Side-chain substitutions in a nanobody directed at a response regulator receiver domain

The site on this response regulator receiver domain-containing protein posed a mixed chemical problem. A hydrophobic strand offered backbone groups for hydrogen bonding, while the helices around it presented leucines alongside acidic and basic side chains. A binder had to cover the nonpolar surface and also accommodate the charges at its rim. All structures and outcomes here were computed, so the effects on binding are predictions that no experiment has checked.

Target sequence: MTGSKILIVEDEADHGVELKRILERNGHKVLGPAPDCSSALEILWRERPDFAFVDTHLGSETCEAVLEECEKQDVPVIITTSMNLGTPGFIGTRSSIGKPLAEDEVNTAVLRLSA

Starting nanobody (VHH) sequence: QVQLVESGGGLVQAGGSLRLSCAASGRTGWLFNMGWYRQAPGKQRELVAAIYRNGSTDYGDFVKGRFTISRGNAKNTVYLQMNSLSVEDTAVYYCAAAKWFILGGSLSDPPIMSYWGQGTQVTVSS

Here is the predicted structure of the unmutated complex.
Amino acid sequence: MTGSKILIVEDEADHGVELKRILERNGHKVLGPAPDCSSALEILWRERPDFAFVDTHLGSETCEAVLEECEKQDVPVIITTSMNLGTPGFIGTRSSIGKPLAEDEVNTAVLRLSA
Amino acid sequence: QVQLVESGGGLVQAGGSLRLSCAASGRTGWLFNMGWYRQAPGKQRELVAAIYRNGSTDYGDFVKGRFTISRGNAKNTVYLQMNSLSVEDTAVYYCAAAKWFILGGSLSDPPIMSYWGQGTQVTVSS
Repeated sequence: MTGSKILIVEDEADHGVELKRILERNGHKVLGPAPDCSSALEILWRERPDFAFVDTHLGSETCEAVLEECEKQDVPVIITTSMNLGTPGFIGTRSSIGKPLAEDEVNTAVLRLSA
Repeated sequence: QVQLVESGGGLVQAGGSLRLSCAASGRTGWLFNMGWYRQAPGKQRELVAAIYRNGSTDYGDFVKGRFTISRGNAKNTVYLQMNSLSVEDTAVYYCAAAKWFILGGSLSDPPIMSYWGQGTQVTVSS
């Protein structure tokens, strides 16, 4: 079967749990949710996921280091925040990316990343 | 770092066809998608076509049926076959690639793309 190993980086417990349920329901193994940058990096250093869902706005911090590590490991990233990514190296967005998450959007994103 | 190089632009008569090519080099294995945008003088850059890692495609509303995006055998080259061209298709065509997918984001918003080529001019004469 086509289950993937997917990291979730998300500090809001409700959002992390909802995303985890969606992914597990669709046959994927979830790493995390990791609530902060350092715990996400520890997971990445220990185990390479097939994809990562990353909320780059974790409380008051930005998680550019996680994006850089994903890039180093060739891990595709799905960004889940609708907030402006004003830190260097990020693309700004005006998207109304939903929280709560739309399951169809999650499944479509995973499908499009599957090669 | 990824570099994108376009080719295939030029002058063509209305009703004619062109095939654009875009070669990607560098760390291309983690790119989420590649695609084509265009910008006519005085207008905003708009999506023409995109192809995702799984081979599925999206097109701008105005180009469905006339243009086809495809990927080369090595997967680091994309093509845009443009048929039935009209003067309204005159624009600079840019290859673009994204390293991140923004959940709920729109490809019609060019800032989503991470890398851009220099552009190739397509001019359609009547």

Numbering is sequential along each chain and follows no antibody scheme. In the starting model, binder CDR3 residues 100 to 103 lay along the target strand from V77 to I79. CDR2 met the target helix around R112, and CDR1 reached target E71, K72, D74 and L113. Every substitution was made in the binder, and each design was built on and compared with the baseline, the best design up to that point.

The first design combined F101W and G104Q. Binder F101 had formed backbone hydrogen bonds with target V77 and I79 and packed against I78 and A109, while binder G104 grazed target I97 and E105. The pair was inferior by the score and was dropped. No reliable pose emerged. Either larger side chain may have crowded the strand pairing, but their effects could not be separated.

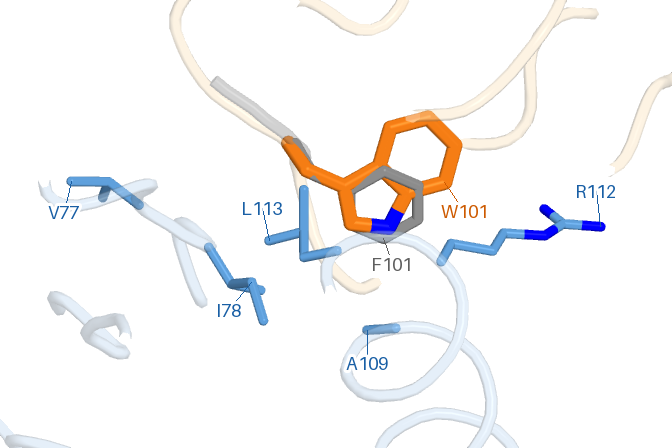
F101W is shown with target V77, I78, A109, R112 and L113, with the old side chain gray, the new one orange and target residues blue. Dashes in these pictures mark polar contacts in a single prediction; the description keeps to bonds found in a majority of the models.

S56R replaced a CDR2 serine that had only brushed target R112. This design scored as inferior to the baseline and could not be placed on the target with confidence. A new positive charge close to the target arginine is a plausible cause, although no contacts were available to confirm it.

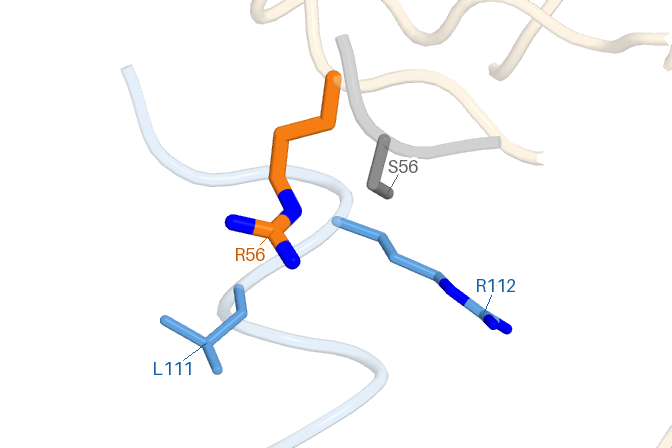
S56R is shown beside target L111 and R112.

Y52V removed a CDR2 aromatic ring that had rested against target R112. The score was essentially unchanged, and the tyrosine stayed. Valine still touched that arginine, but the salt bridge to it from binder D58 disappeared. New contacts may have compensated: binder N54 and F101 reached target L111 and R112, respectively, and binder Y115 hydrogen-bonded to target E71.

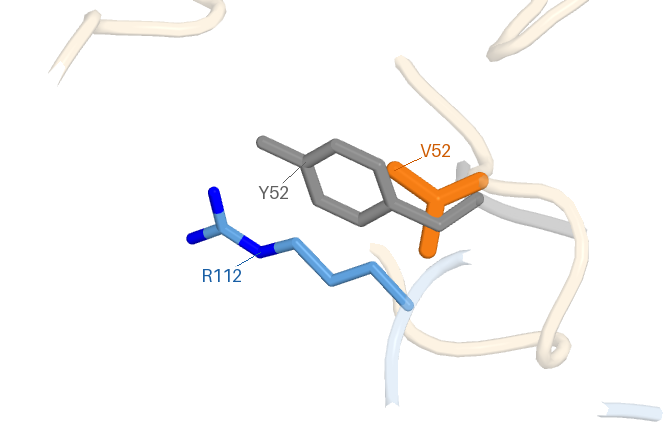
Y52V is shown beside target R112.

W100L shrank a CDR3 residue that had spanned target L67, V77, I79 and F90. The design was level with the baseline and was not adopted. Leucine kept only the contact with target V77, suggesting that the broad reach of the indole mattered less than its appearance implied.

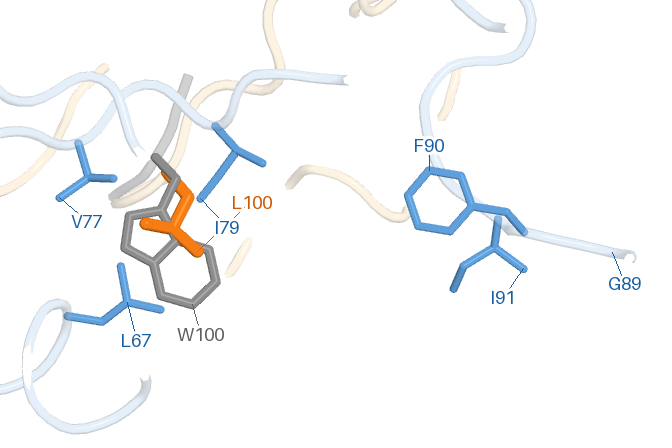
W100L is shown among target L67, V77, I79 and F90.

I112P altered a CDR3 position with no persistent target contact. It made no appreciable difference to the score and was set aside. Proline also stayed clear of the target, and the loop apparently tolerated its backbone constraint.

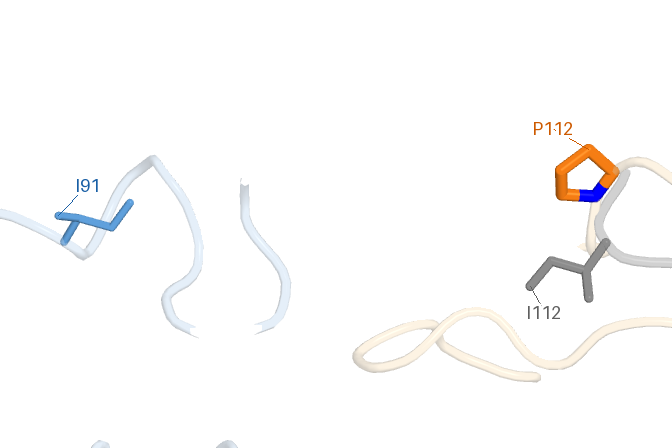
Binder I112P is shown with target I91.

F32S exchanged a CDR1 phenylalanine, which had packed against target L113, for a small polar residue. The result was far superior by the score and became the baseline. Serine scarcely reached that leucine, but binder F101 now packed against target R112 and L113, and binder N54 against target L111. The bulky ring had probably kept its neighbors from settling onto the helix, so giving up one hydrophobic contact allowed a better overall fit.

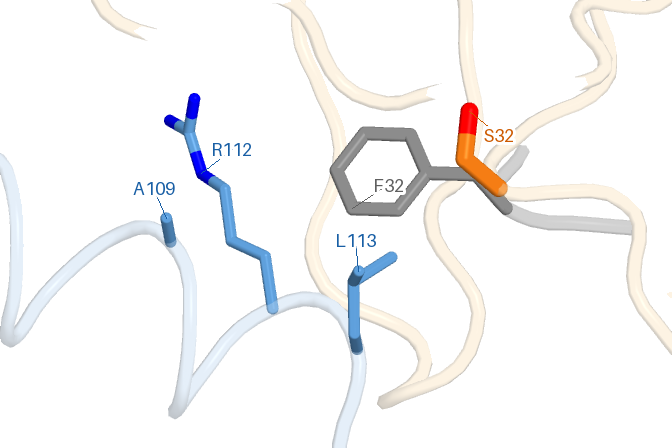
F32S is shown with target A109, R112 and L113.

I102R put a charged side chain where a CDR3 isoleucine lay against target I79, F90 and T93 in the new baseline. By the score it was inferior, and isoleucine was retained. Arginine made only a glancing contact with target I79. Its guanidinium group, which is costly to remove from water, was probably ill suited to this largely nonpolar patch.

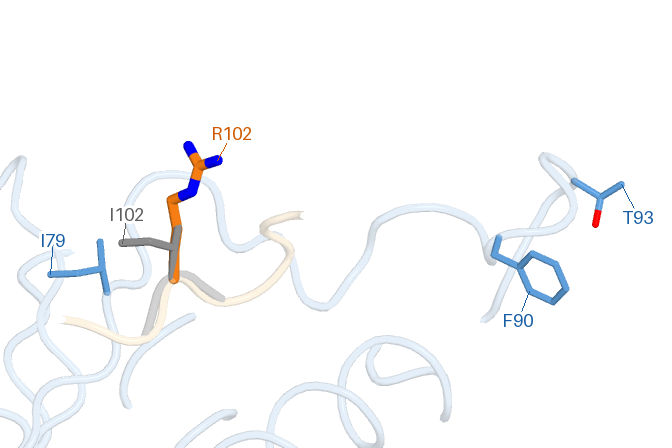
I102R is shown with target I79, F90 and T93.

F101Y added a hydroxyl to the CDR3 ring lying against target I78, A109, R112 and L113. This design was superior by the score and was carried forward with F32S. Tyrosine preserved that packing and the backbone bonds to target V77 and I79, and it added a hydrogen bond to target R112. The gain likely came from reaching a polar partner without disturbing the fit of the ring.

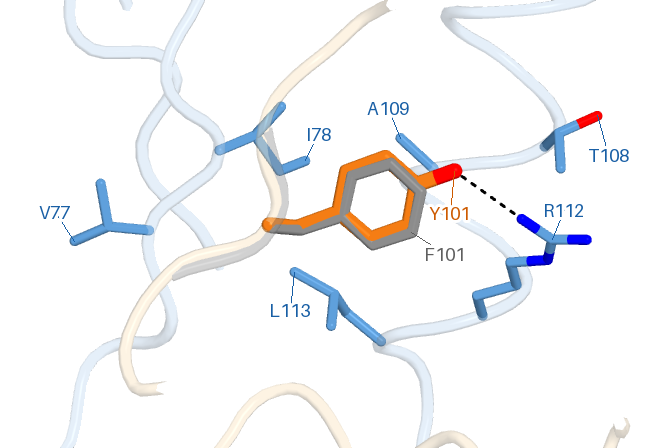
F101Y is shown among target V77, I78, A109, R112 and L113.

W100Y introduced a smaller aromatic residue where tryptophan now covered target L67, V77 and I79. The score did not distinguish it from the baseline, which stood. Tyrosine touched the same residues. Together with the leucine result, this suggested that the patch accepted several sizable nonpolar or aromatic side chains.

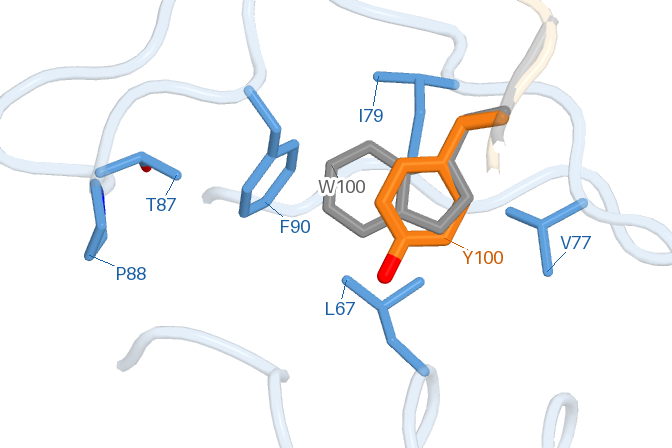
W100Y is shown among target L67, V77, I79 and F90.

R53M replaced a CDR2 arginine that had packed against target P76 and L113, hydrogen-bonded to the backbone of L113 and paired its own backbone with that of target R112. The design was far inferior by the score and was discarded. Methionine retained only the packing against target L113. A long neutral side chain apparently could not replace the polar anchoring of arginine, which may also have held the loop backbone in register.

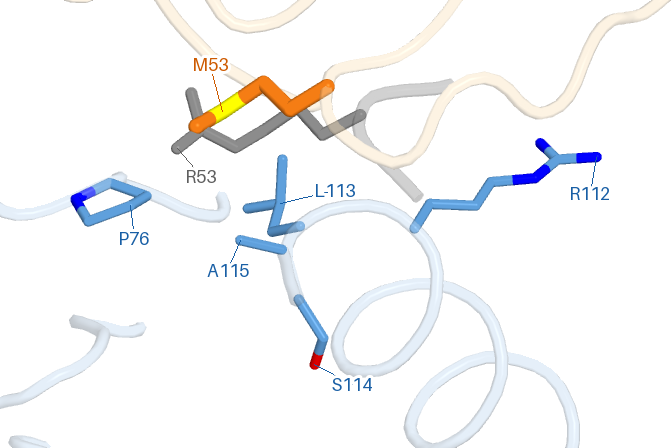
R53M is shown with target P76 and R112 through A115.

W30K and N54Y were made together. In CDR1, W30 had leaned on target E71, while in CDR2, N54 had packed against target L111 and R112 and hydrogen-bonded to the backbone of each. The combination was inferior by a wide margin and was not kept. Lysine contacted target E71 and D74 and bonded to the E71 backbone, and binder K99 gained a salt bridge to that glutamate. Tyrosine, however, shifted to target L113, S114 and A115, and binder R53 lost its hold on target R112 and L113. Disruption of CDR2 was the likelier cause, although neither substitution was tested alone.

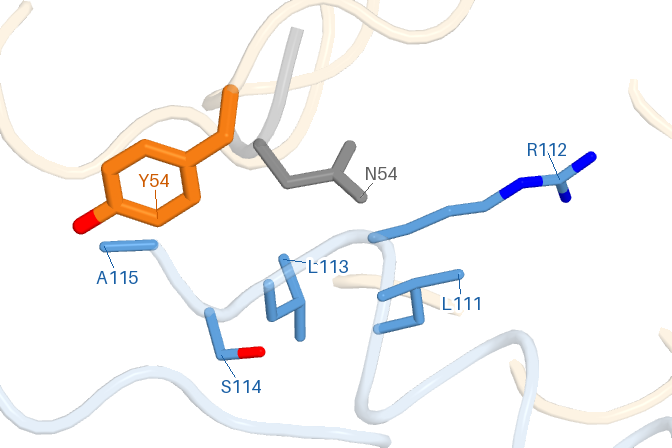
N54Y is shown with target L111 through A115.

W30S and P111S placed serines in CDR1 and CDR3. The tryptophan had touched target E71, and the proline had no lasting contact. The score rated this design superior, and both substitutions entered the baseline. Binder S30 lay against target D74, while binder S111 skimmed target P88 and G89. A small polar residue may have suited the acidic rim, or removing proline may have relaxed CDR3, but these modest contacts did not settle which mattered.

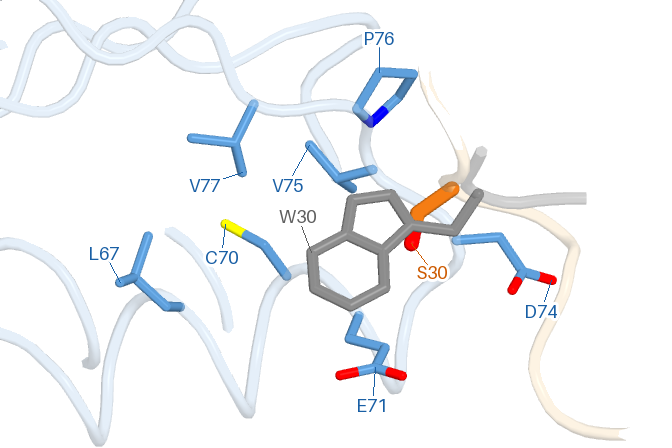
W30S is shown with target residues including E71, D74, V75 and P76.

G29K added a basic side chain at a CDR1 glycine that had lightly touched target D74. The design was comparable to the baseline by the score, so glycine remained. Lysine rested against the aspartate without forming a salt bridge, and such a peripheral contact probably contributed little.

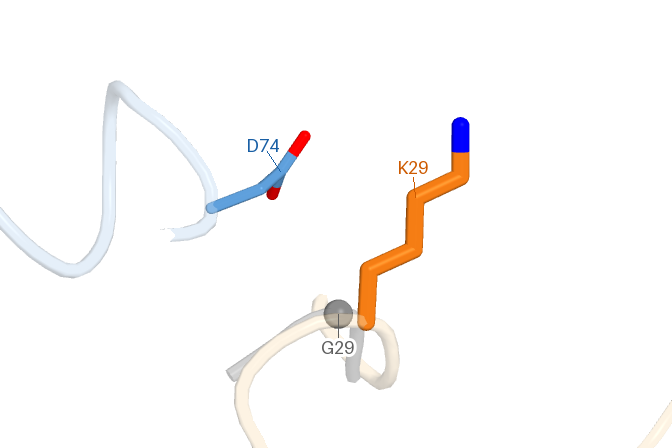
G29K is shown beside target D74.

G29Q placed a neutral amide at the same glycine near target D74. The score again held steady, and the baseline was unchanged. Glutamine packed against the aspartate as lysine had, suggesting that extra contact here offered little with or without a charge.

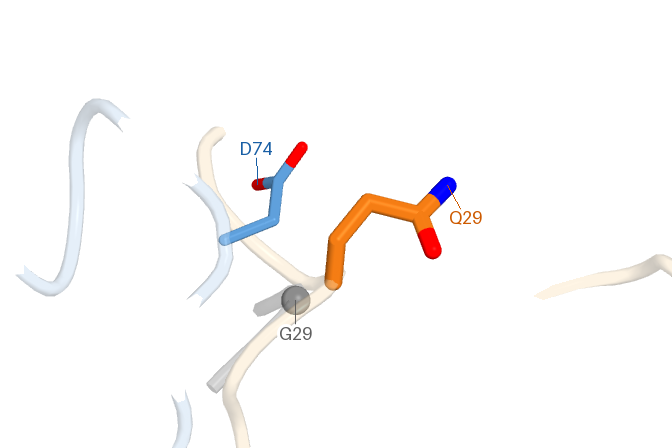
G29Q is shown beside target D74.

N54S and I102V shortened the asparagine bonded to target L111 and R112 and the isoleucine resting on target I79. The pair scored on a par with the baseline and was not retained. Serine lost target L111 but kept the backbone pairing with target R112 and made a further hydrogen bond to that backbone, which may have preserved the CDR2 anchor. Valine hardly reached target I79, hinting that the earlier arginine had suffered from its charge or bulk more than from lost packing.

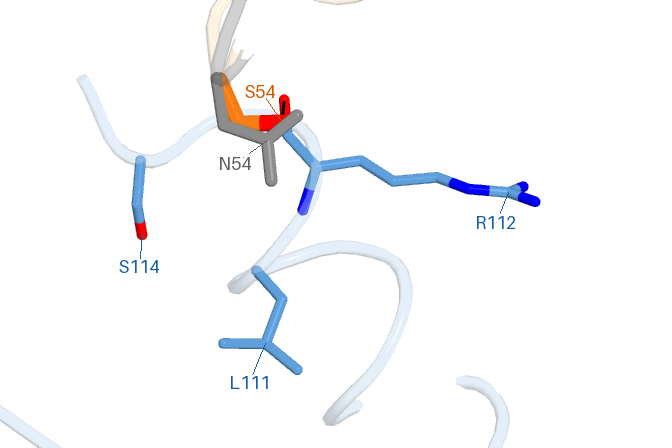
N54S is shown with target L111, R112 and S114.

I102L moved the branch point of the side chain contacting target I79. It was neither superior nor inferior by the score, and isoleucine stayed. Leucine touched both I79 and F90 of the target, consistent with a position that accepted aliphatic residues without rewarding a particular shape.

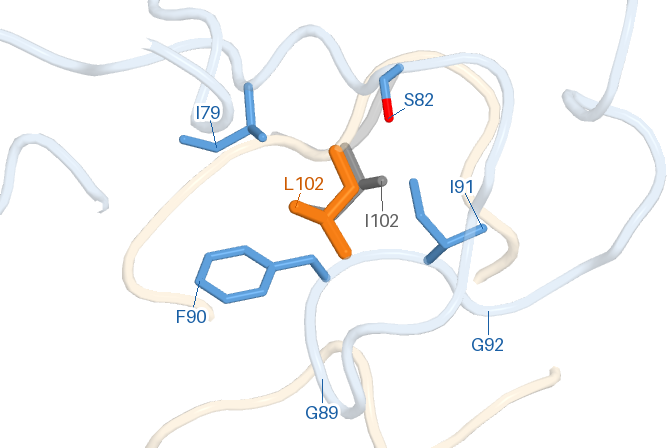
I102L is shown with target residues including I79 and F90.

R53H and K99P changed the CDR2 arginine engaged with target P76, R112 and L113 and a CDR3 lysine in faint contact with target E71. This design proved far inferior by the score and was rejected. It yielded no dependable pose. Losing the arginine would fit the R53M result, but proline could also have distorted the backbone just before the strand-pairing segment.

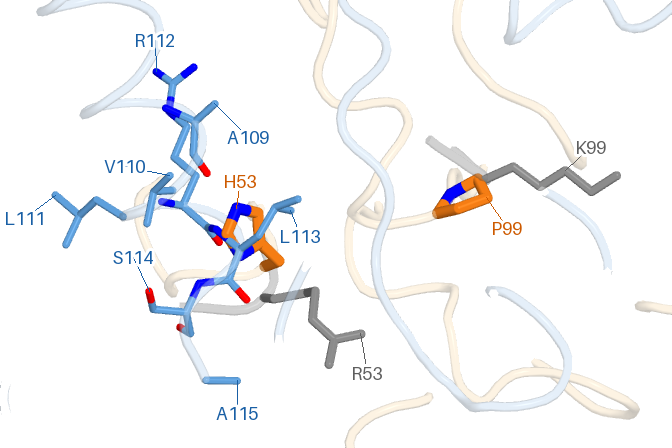
The R53H, K99P variant is laid onto the earlier design's pose, beside target A109 through A115.

S56I and I112T altered two binder residues in marginal contact with the target, the serine at R112 and the isoleucine at I91. The score was about the same, and neither was adopted. Binder I56 packed against target L111, binder T112 made no stable contact, and the salt bridge between binder D58 and target R112 was lost. The gain and loss may have canceled. Tolerance of isoleucine also suggested that S56R had suffered from its charge or length.

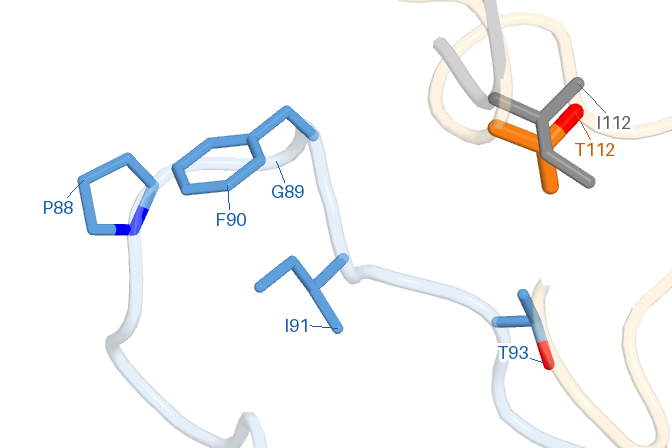
Binder I112T is shown with target P88 through I91 and T93.

The best design overall carried W30S, F32S, F101Y and P111S. It was far superior to the starting nanobody by the score, and its interface was predicted with confidence.

Final sequence: QVQLVESGGGLVQAGGSLRLSCAASGRTGSLSNMGWYRQAPGKQRELVAAIYRNGSTDYGDFVKGRFTISRGNAKNTVYLQMNSLSVEDTAVYYCAAAKWYILGGSLSDPSIMSYWGQGTQVTVSS

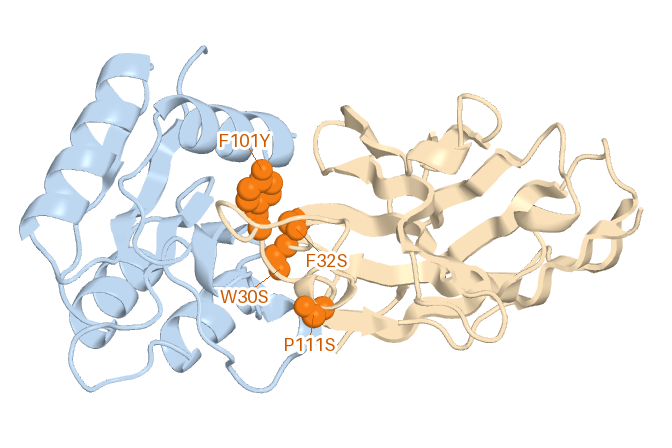
The whole final complex is shown with the target pale blue, the binder pale orange and side chains that differ from the start as orange spheres.

The predictions favored a binder with two anchors. In CDR3, positions 101 and 103 paired their backbones with the target strand at V77 and I79, with binder L103 covering target I78, T80, E105 and V106. Tyrosine was preferred at 101, where it combined ring packing with a hydrogen bond to target R112. In CDR2, arginine at 53 and a small hydrogen-bonding residue at 54, asparagine or serine, held the target backbone at the end of the helix. A small residue at binder position 32 appeared to let both anchors seat, and serines at 30 and 111 were favored as a pair.

Elsewhere in the binder, position 100 accepted tryptophan, tyrosine or leucine, position 102 accepted aliphatic residues, and added contact at 29 brought no predicted benefit. The predictions disfavored phenylalanine at 32, arginine at 56 or 102, and replacement of R53. With less certainty, because they came only in pairs, they also argued against tyrosine at 54 and the enlargement of 101 and 104 to tryptophan and glutamine.